Q: The target is a CHAP domain-containing protein from Clostridium botulinum.

Target sequence: MNKRRGLIQYRNGENEKPKVDDLLVFTDTEFGHVVIVTEVGDDYIEVIQQNMGSSSRDKFTLKYKNKKYFIGGKRSPAGWLRKANYN

Starting nanobody: QVQLVESGGGLVQPRGSLRLSCAASGFIFEFYRMSWYRQAPGKEREMVSTISPAGNSTNYSDSVKGRFTISRDNAKNTVYLHMNSLKPEDTAVYYCNARFLGLNPWGQGTQVTVSS

The two are predicted to dock like this:
């Protein structure tokens, strides 16, 4: 049984606001790539990723338009994942 | 509910062509790497082709390179396998597979038979 069954998927540009601890999904590489949301501001998202034994931070725009949330900037994720509560 | 449904199989003569389709539902299709596998009777299921989530990277087994083309249409939640120059050894049930992190759903398969 796969331990990732409890991840709820959200598409970028839909009505769910990203939250701290969500995983942003980037699909512009062969295998995909995820980064962890560490901060949600009014107009920005900060993330952290582990790379080669070090961590790097990055920042994306957050826009709310027509009741929808868009993460963008230098790259746009396809969406994000959130851990579901099983209790 | 997660579902992958293959179609387009059938009986075809050698050197003929077929296009297989796999329609996906119940998940966010563009997150998933998509693949075609095939299984002949009594043999292990084998990879035929894969395509990245965005559709910008593809891979093929040596046995089908130059003859088969994988593609996807993320707006229609569909992956395709264009099969040309078909040979009797291509006879198999063809399965659609999706993979994203630990999730790995499979379709039910579509039969391709290349006549002798």
């Amino acid at each position: 049984m796969n331990k990732r069954r409890g991840l709820i998927q959200y598409r970028n540009g839909e009505n769910e606001k990203p939250k701290v601890d969500d995983l942003l999904v980037f699909t512009d590489t062969e295998f995909g790539h995820v980064v962890i949301v560490t901060e949600v501001g009014d107009d920005y998202i900060e993330v952290i990723q582990q790379n080669m034994g070090s961590s790097s931070r990055d920042k994306f725009t957050l826009k709310y338009k027509n009741k929808k949330y868009f993460i963008g900037g230098k790259r746009s994720p396809a969406g994000w994942l959130r851990k579901a509560n099983y209790n | 509910q997660v579902q992958l449904v293959e179609s387009g199989g059938g009986l075809v003569q050698p050197r003929g062509s077929l296009r297989l389709s796999c329609a996906a539902s119940g998940f966010i299709f563009e997150f998933y790497r998509m693949s075609w596998y095939r299984q002949a009777p009594g043999k292990e299921r084998e990879m035929v082709s894969t395509i990245s989530p965005a559709g910008n990277s593809t891979n093929y087994s040596d046995s089908v390179k130059g003859r088969f083309t994988i593609s996807r249409d993320n707006a229609k939640n569909t992956v395709y396998l264009h099969m040309n120059s078909l040979k009797p050894e291509d006879t198999a049930v063809y399965y659609c597979n999706a993979r994203f992190l630990g999730l790995n759903p499979w379709g039910q398969g579509t039969q391709v038979t290349v006549s002798s």

A: All structures and effects on binding are computed estimates, with no experimental test behind them.

Q: Numbering each chain sequentially, what does L103→I in the binder's CDR3 do?

A: It scores level with the starting design, which remains the parent. Neither can be placed reliably on the target, so contacts say nothing about this shift in side-chain branching.

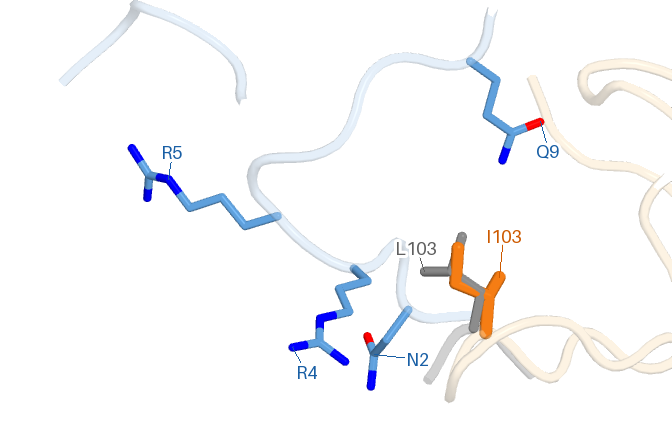
L103→I is shown with target N2, R4, R5 and Q9, with the old side chain gray, the new one orange and target residues blue. In every panel, a dashed line is a polar contact in that particular model; some don't hold up in repeat predictions, and the text doesn't count them.

Q: What about E30→G/F31→W in CDR1?

A: The pair is predicted to destabilize the complex. It removes a negative charge and enlarges an aromatic ring, but the binding mode is uncertain, and neither substitution can be blamed individually.

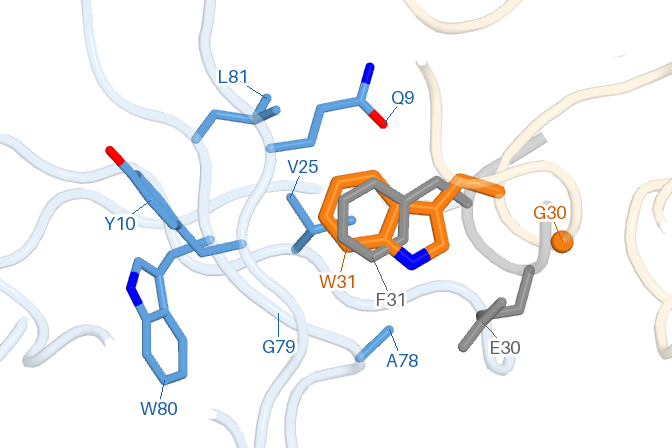
E30→G/F31→W is shown with target Q9, Y10, V25 and A78 through L81.

Q: How does P53→H in CDR2 fare?

A: It scores below the parent. Histidine replaces a compact, rigid residue with a larger polar ring, though without a dependable placement the cause of the loss stays open.

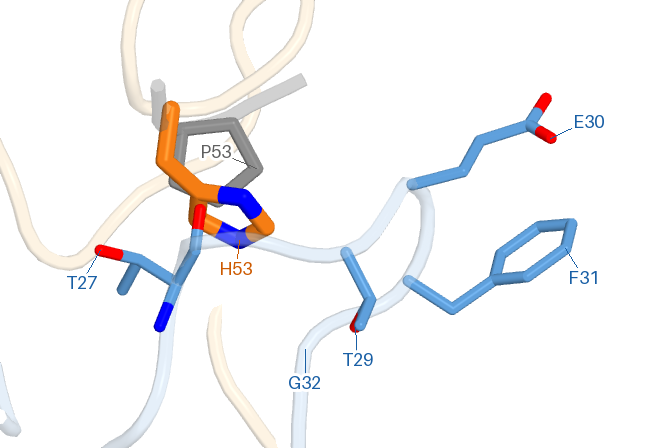
P53→H is shown with target T27 and T29 through G32.

Q: And E30→L/F31→I in CDR1?

A: This mutant is inferior by the score. Both binder positions become aliphatic, at the expense of a charge and a ring, and there are no trustworthy contacts to explain the result.

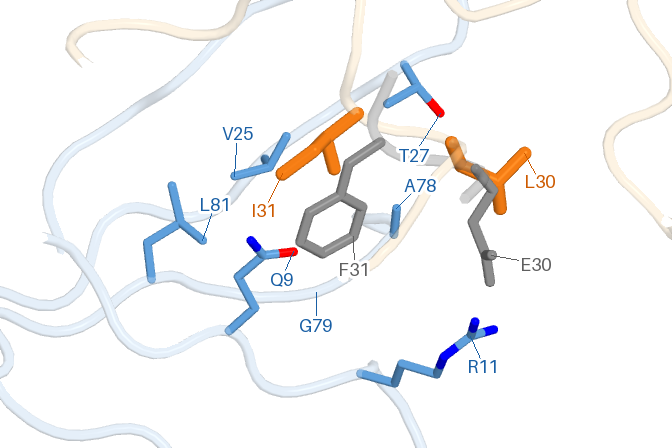
E30→L/F31→I is shown with target residues including Q9, R11, V25 and L81.

Q: What happens with Y32→F in the same loop?

A: The prediction is essentially unchanged. The ring stays and its hydroxyl goes, while the binder's position on the target remains unresolved.

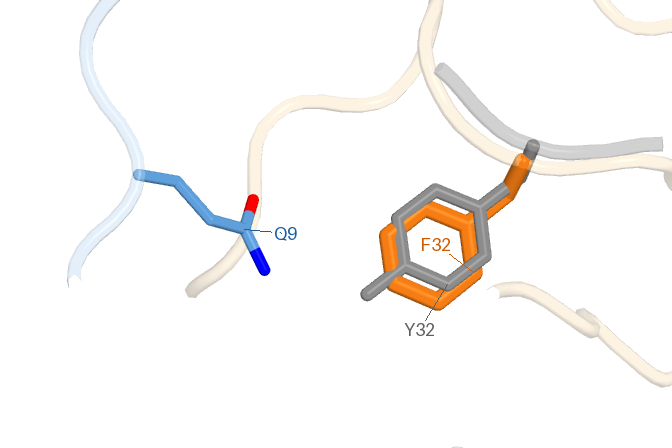
Y32→F is shown with target Q9.

Q: What does L101→M do in CDR3?

A: It ties roughly with the parent. Methionine is a more flexible hydrophobic residue of similar size, and the mutant still has no settled binding mode.

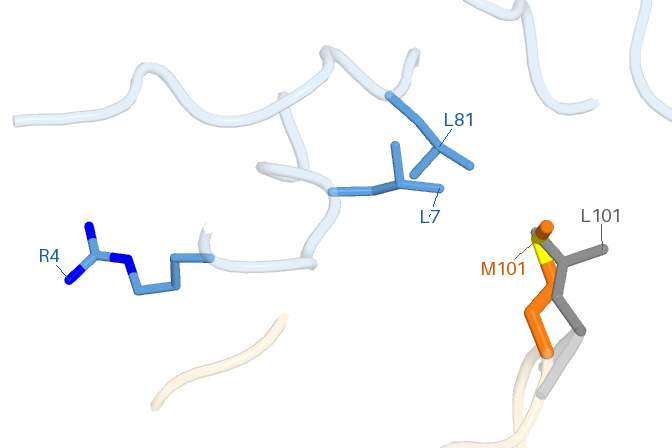
L101→M is shown with target R4, L7 and L81.

Q: And L103→Y, farther along CDR3?

A: There is no clear predicted gain or loss. Like isoleucine at this position, tyrosine leaves the placement uncertain, and the starting design is still the parent.

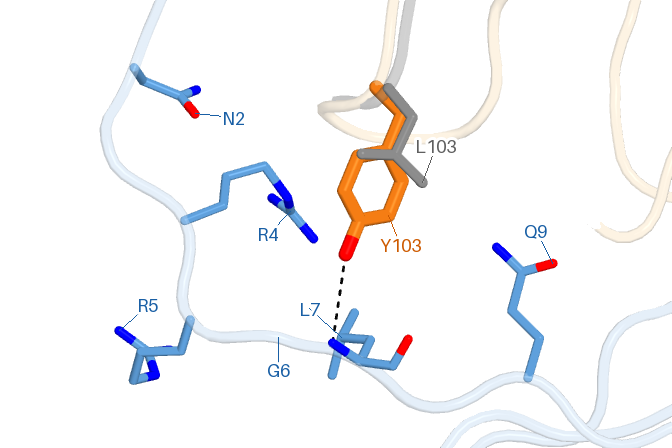
L103→Y is shown with target N2, R4 through L7, and Q9.

Q: What comes of A54→R/F100→L, in CDR2 and CDR3?

A: It brings a large predicted gain and becomes the parent. The binder now takes up a defined position. Its R54 lies against target T27 and D28 and hydrogen-bonds with T27, including that residue's backbone, while its L100 rests against target L81.

Arginine plausibly suits the polar, acidic loop, and leucine the hydrophobic strand surface. Since they arrive together, this mutant cannot divide the credit.

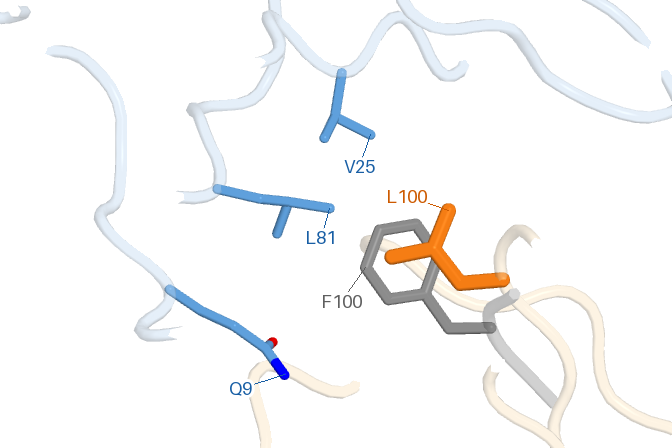
F100→L is shown with target Q9, V25 and L81.

Q: On that parent, what does P53→G do in CDR2?

A: The modelled interface improves, and glycine is carried forward. Proline simply leans on target T27, whereas G53 makes a backbone-to-backbone hydrogen bond with it. Binder R54 trades its earlier hydrogen bonds to T27 for a backbone pairing too. Binder N56 gains a hydrogen bond to the backbone of target D28, and binder F31 reaches target Q9, although binder S52 loses contact with target E30.

Proline has no backbone NH and restricts the chain, so removing it probably lets CDR2 settle more closely along the target loop.

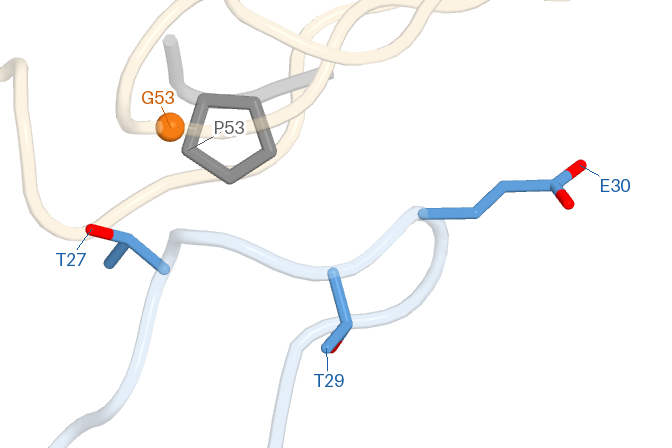
P53→G is shown with target T27, T29 and E30.

Q: How does R33→H in CDR1 compare?

A: It scores below the parent. Binder R33 lies against target F31. Histidine keeps that contact, adds one with target T27, and hydrogen-bonds to the backbone of target T29, E30 and G32. These contacts do not explain the loss, and they show that a busier interface need not score higher.

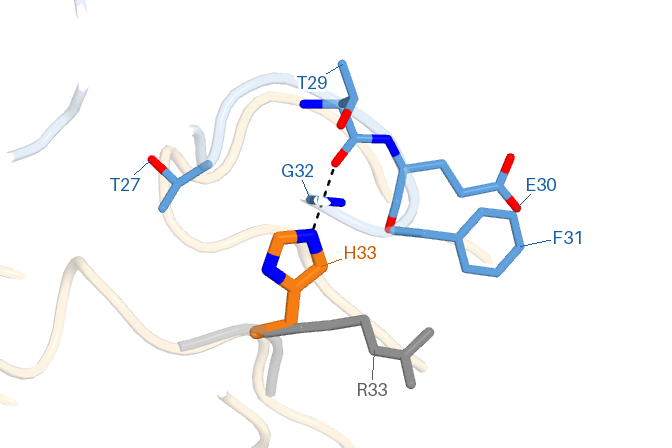
R33→H is shown with target T27 and T29 through G32.

Q: What about N56→D in CDR2?

A: It is predicted to destabilize the complex. Binder N56 sits against target D28 and hydrogen-bonds to its backbone, while aspartate only grazes target T27 and D28. The shape is nearly the same, but the side chain can no longer donate a hydrogen bond, and its negative charge may be repelled by D28.

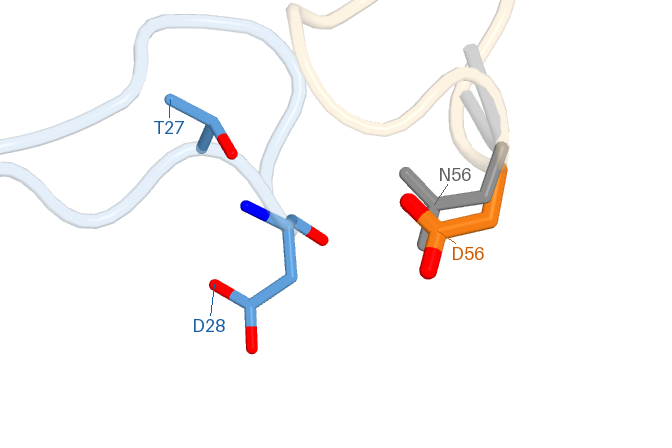
N56→D is shown with target T27 and D28.

Q: What follows from Y32→V/G102→F, in CDR1 and CDR3?

A: The modelled interface deteriorates sharply. In the parent, binder Y32 hydrogen-bonds to target Q9 and binder G102 has no consistent target contact; the mutant cannot be placed with confidence at all. Losing the tyrosine, adding bulk at a flexible glycine, or both could be responsible.

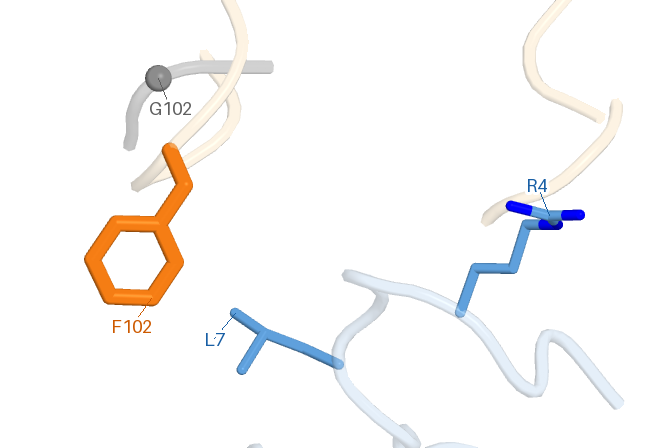
G102→F is shown with target R4 and L7.

Q: And G53→Y in CDR2?

A: The predicted loss is large. Tyrosine contacts target T27, F31 and G32 and hydrogen-bonds to the backbone of target F31, while binder S57 gains contact with target E30. However, the backbone pairing of binder positions 53 and 54 with target T27 disappears. So do the bond from binder N56 to target D28 and the contact of binder F31 with target V25. The bulky ring seems to win its own contacts by displacing its neighbours.

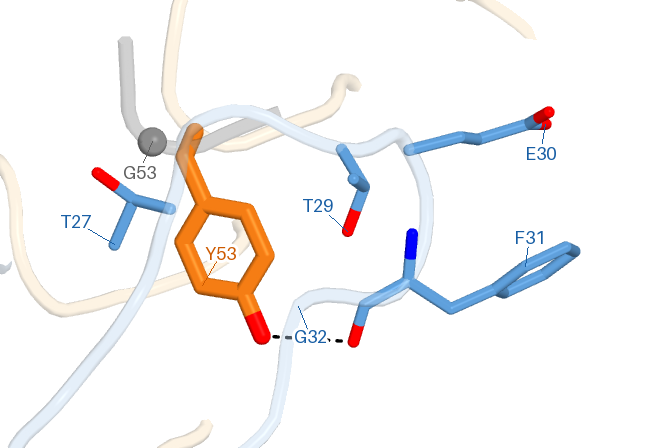
G53→Y is shown with target T27 and T29 through G32.

Q: How does G53→S/S57→H in that loop turn out?

A: It scores about even with the parent, which is kept. Binder S53 touches target T27 without glycine's backbone bond, and H57 lies against target E30, which S57 only brushes. Binder R54 swaps its backbone pairing for another hydrogen bond to the T27 backbone, and binder N56 lets go of target D28. Meanwhile, binder I28 and S52 gain contacts with target Y10 and E30, respectively.

Gains and losses may cancel, so the backbone pairing does not look indispensable, though the separate effects of the substitutions are unknown.

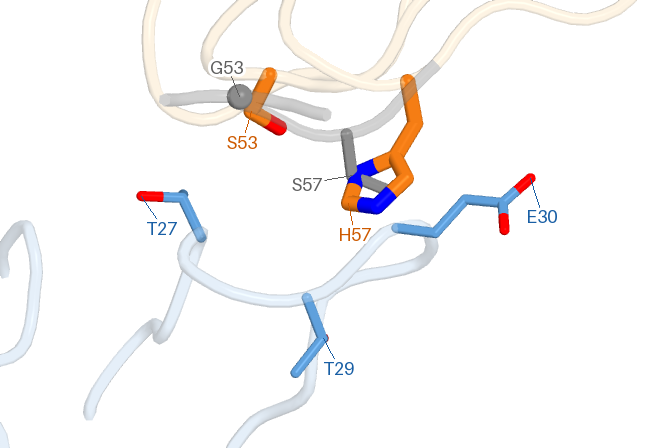
G53→S/S57→H is shown with target T27, T29 and E30.

Q: What does F31→L do in the binder's CDR1?

A: It is predicted to stabilize the complex, and this mutant becomes the parent. Leucine keeps phenylalanine's contacts with target Q9, V25, A78 and G79, giving up L81. Around it, binder I28, E30 and Y32 gain contacts with target Y10, R11 and Q9, respectively.

A smaller hydrophobic side chain may let CDR1 lie closer to that strand. The earlier isoleucine mutant is no clean test of this idea, since it also replaces binder E30 and has a different parent.

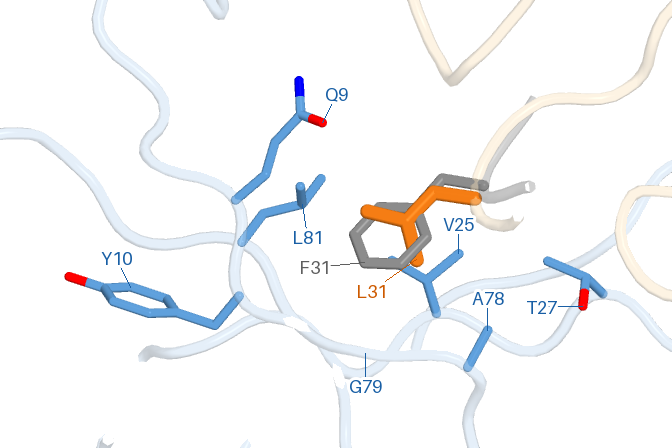
F31→L is shown with target residues including Q9, V25, A78, G79 and L81.

Q: What about R33→L/N56→K, in CDR1 and CDR2?

A: The pair is inferior by the score. Binder position 33 shifts its contact from target F31 to target E30, and K56 forms a salt bridge with target D28 in place of asparagine's bond to the backbone. Binder R54 loses a hydrogen bond to target T27 and gains one to the backbone of target P77. The backbone of binder E30 now bonds to target T27, and binder S52 meets target T29.

Matching the charge of D28 apparently does not make up for the rearrangement, but either substitution could cause the loss.

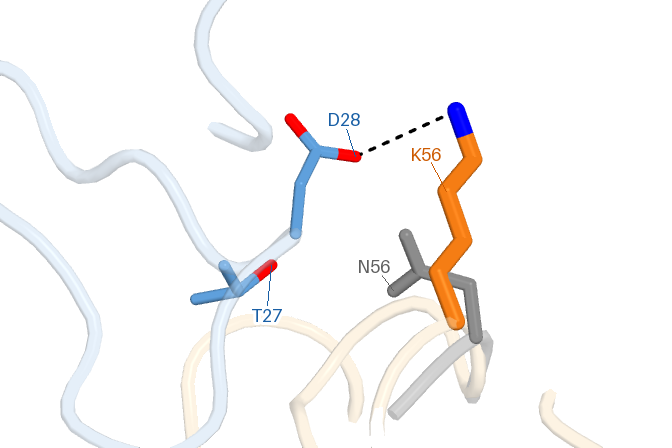
N56→K is shown with target T27 and D28.

Q: And L100→F, restoring the original CDR3 residue?

A: It scores far below the parent. Binder L100 nestles against target V25 and L81, whereas with phenylalanine the binder has no reliable placement, even with R54 present. This isolates leucine as important in this parent, presumably because the larger, flat ring fits that patch poorly.

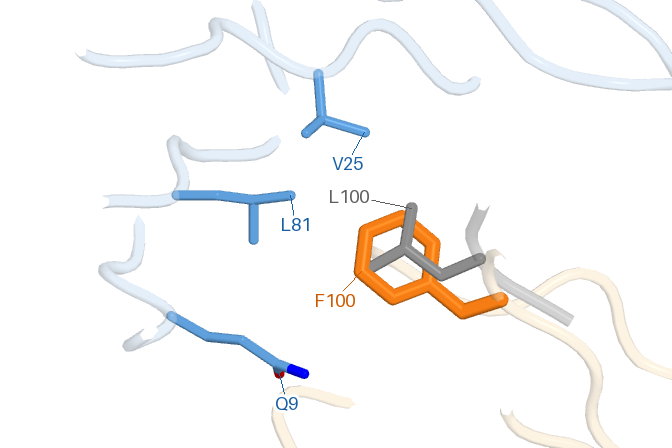
L100→F is shown with target Q9, V25 and L81.

Q: Which design is best overall?

A: The one carrying F31→L/P53→G/A54→R/F100→L scores far above the start, with moderate confidence in its modelled interface.

Its sequence: QVQLVESGGGLVQPRGSLRLSCAASGFIFELYRMSWYRQAPGKEREMVSTISGRGNSTNYSDSVKGRFTISRDNAKNTVYLHMNSLKPEDTAVYYCNARLLGLNPWGQGTQVTVSS

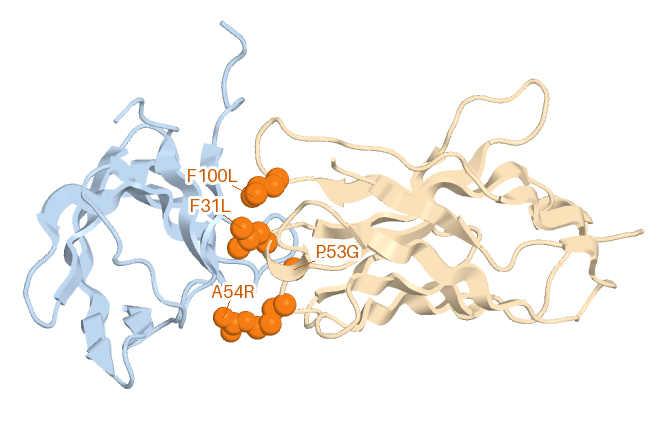
The whole final complex is shown with the target pale blue, the binder pale orange and the side chains that differ from the start as orange spheres.

Q: What does this target want from a binder?

A: The predictions favor medium-sized aliphatic side chains over its hydrophobic strands. Binder L31 covers target V25, A78 and G79, binder L100 meets target V25 and L81, and binder L101 meets target V34 and L81. Alongside, CDR1 holds the target strand from Q9 to R11, with hydrogen bonds from Y32 and the I28 backbone to Q9, and a salt bridge from binder E30 to R11.

At the target loop from T27 to F31, they favor a small residue at binder position 53, with glycine best supported, and a neutral amide at 56 for the backbone of target D28. Binder R54 pairs its backbone with target T27, though the value of its side chain is never isolated. Binder R33 lies against target F31, and binder S57 and N59 meet target E30.

They disfavor phenylalanine at binder position 100, bulky rings at 53, aspartate at 56 and histidine at 33. Replacing binder E30 or combining Y32→V with G102→F also looks risky, although that evidence comes only from paired substitutions.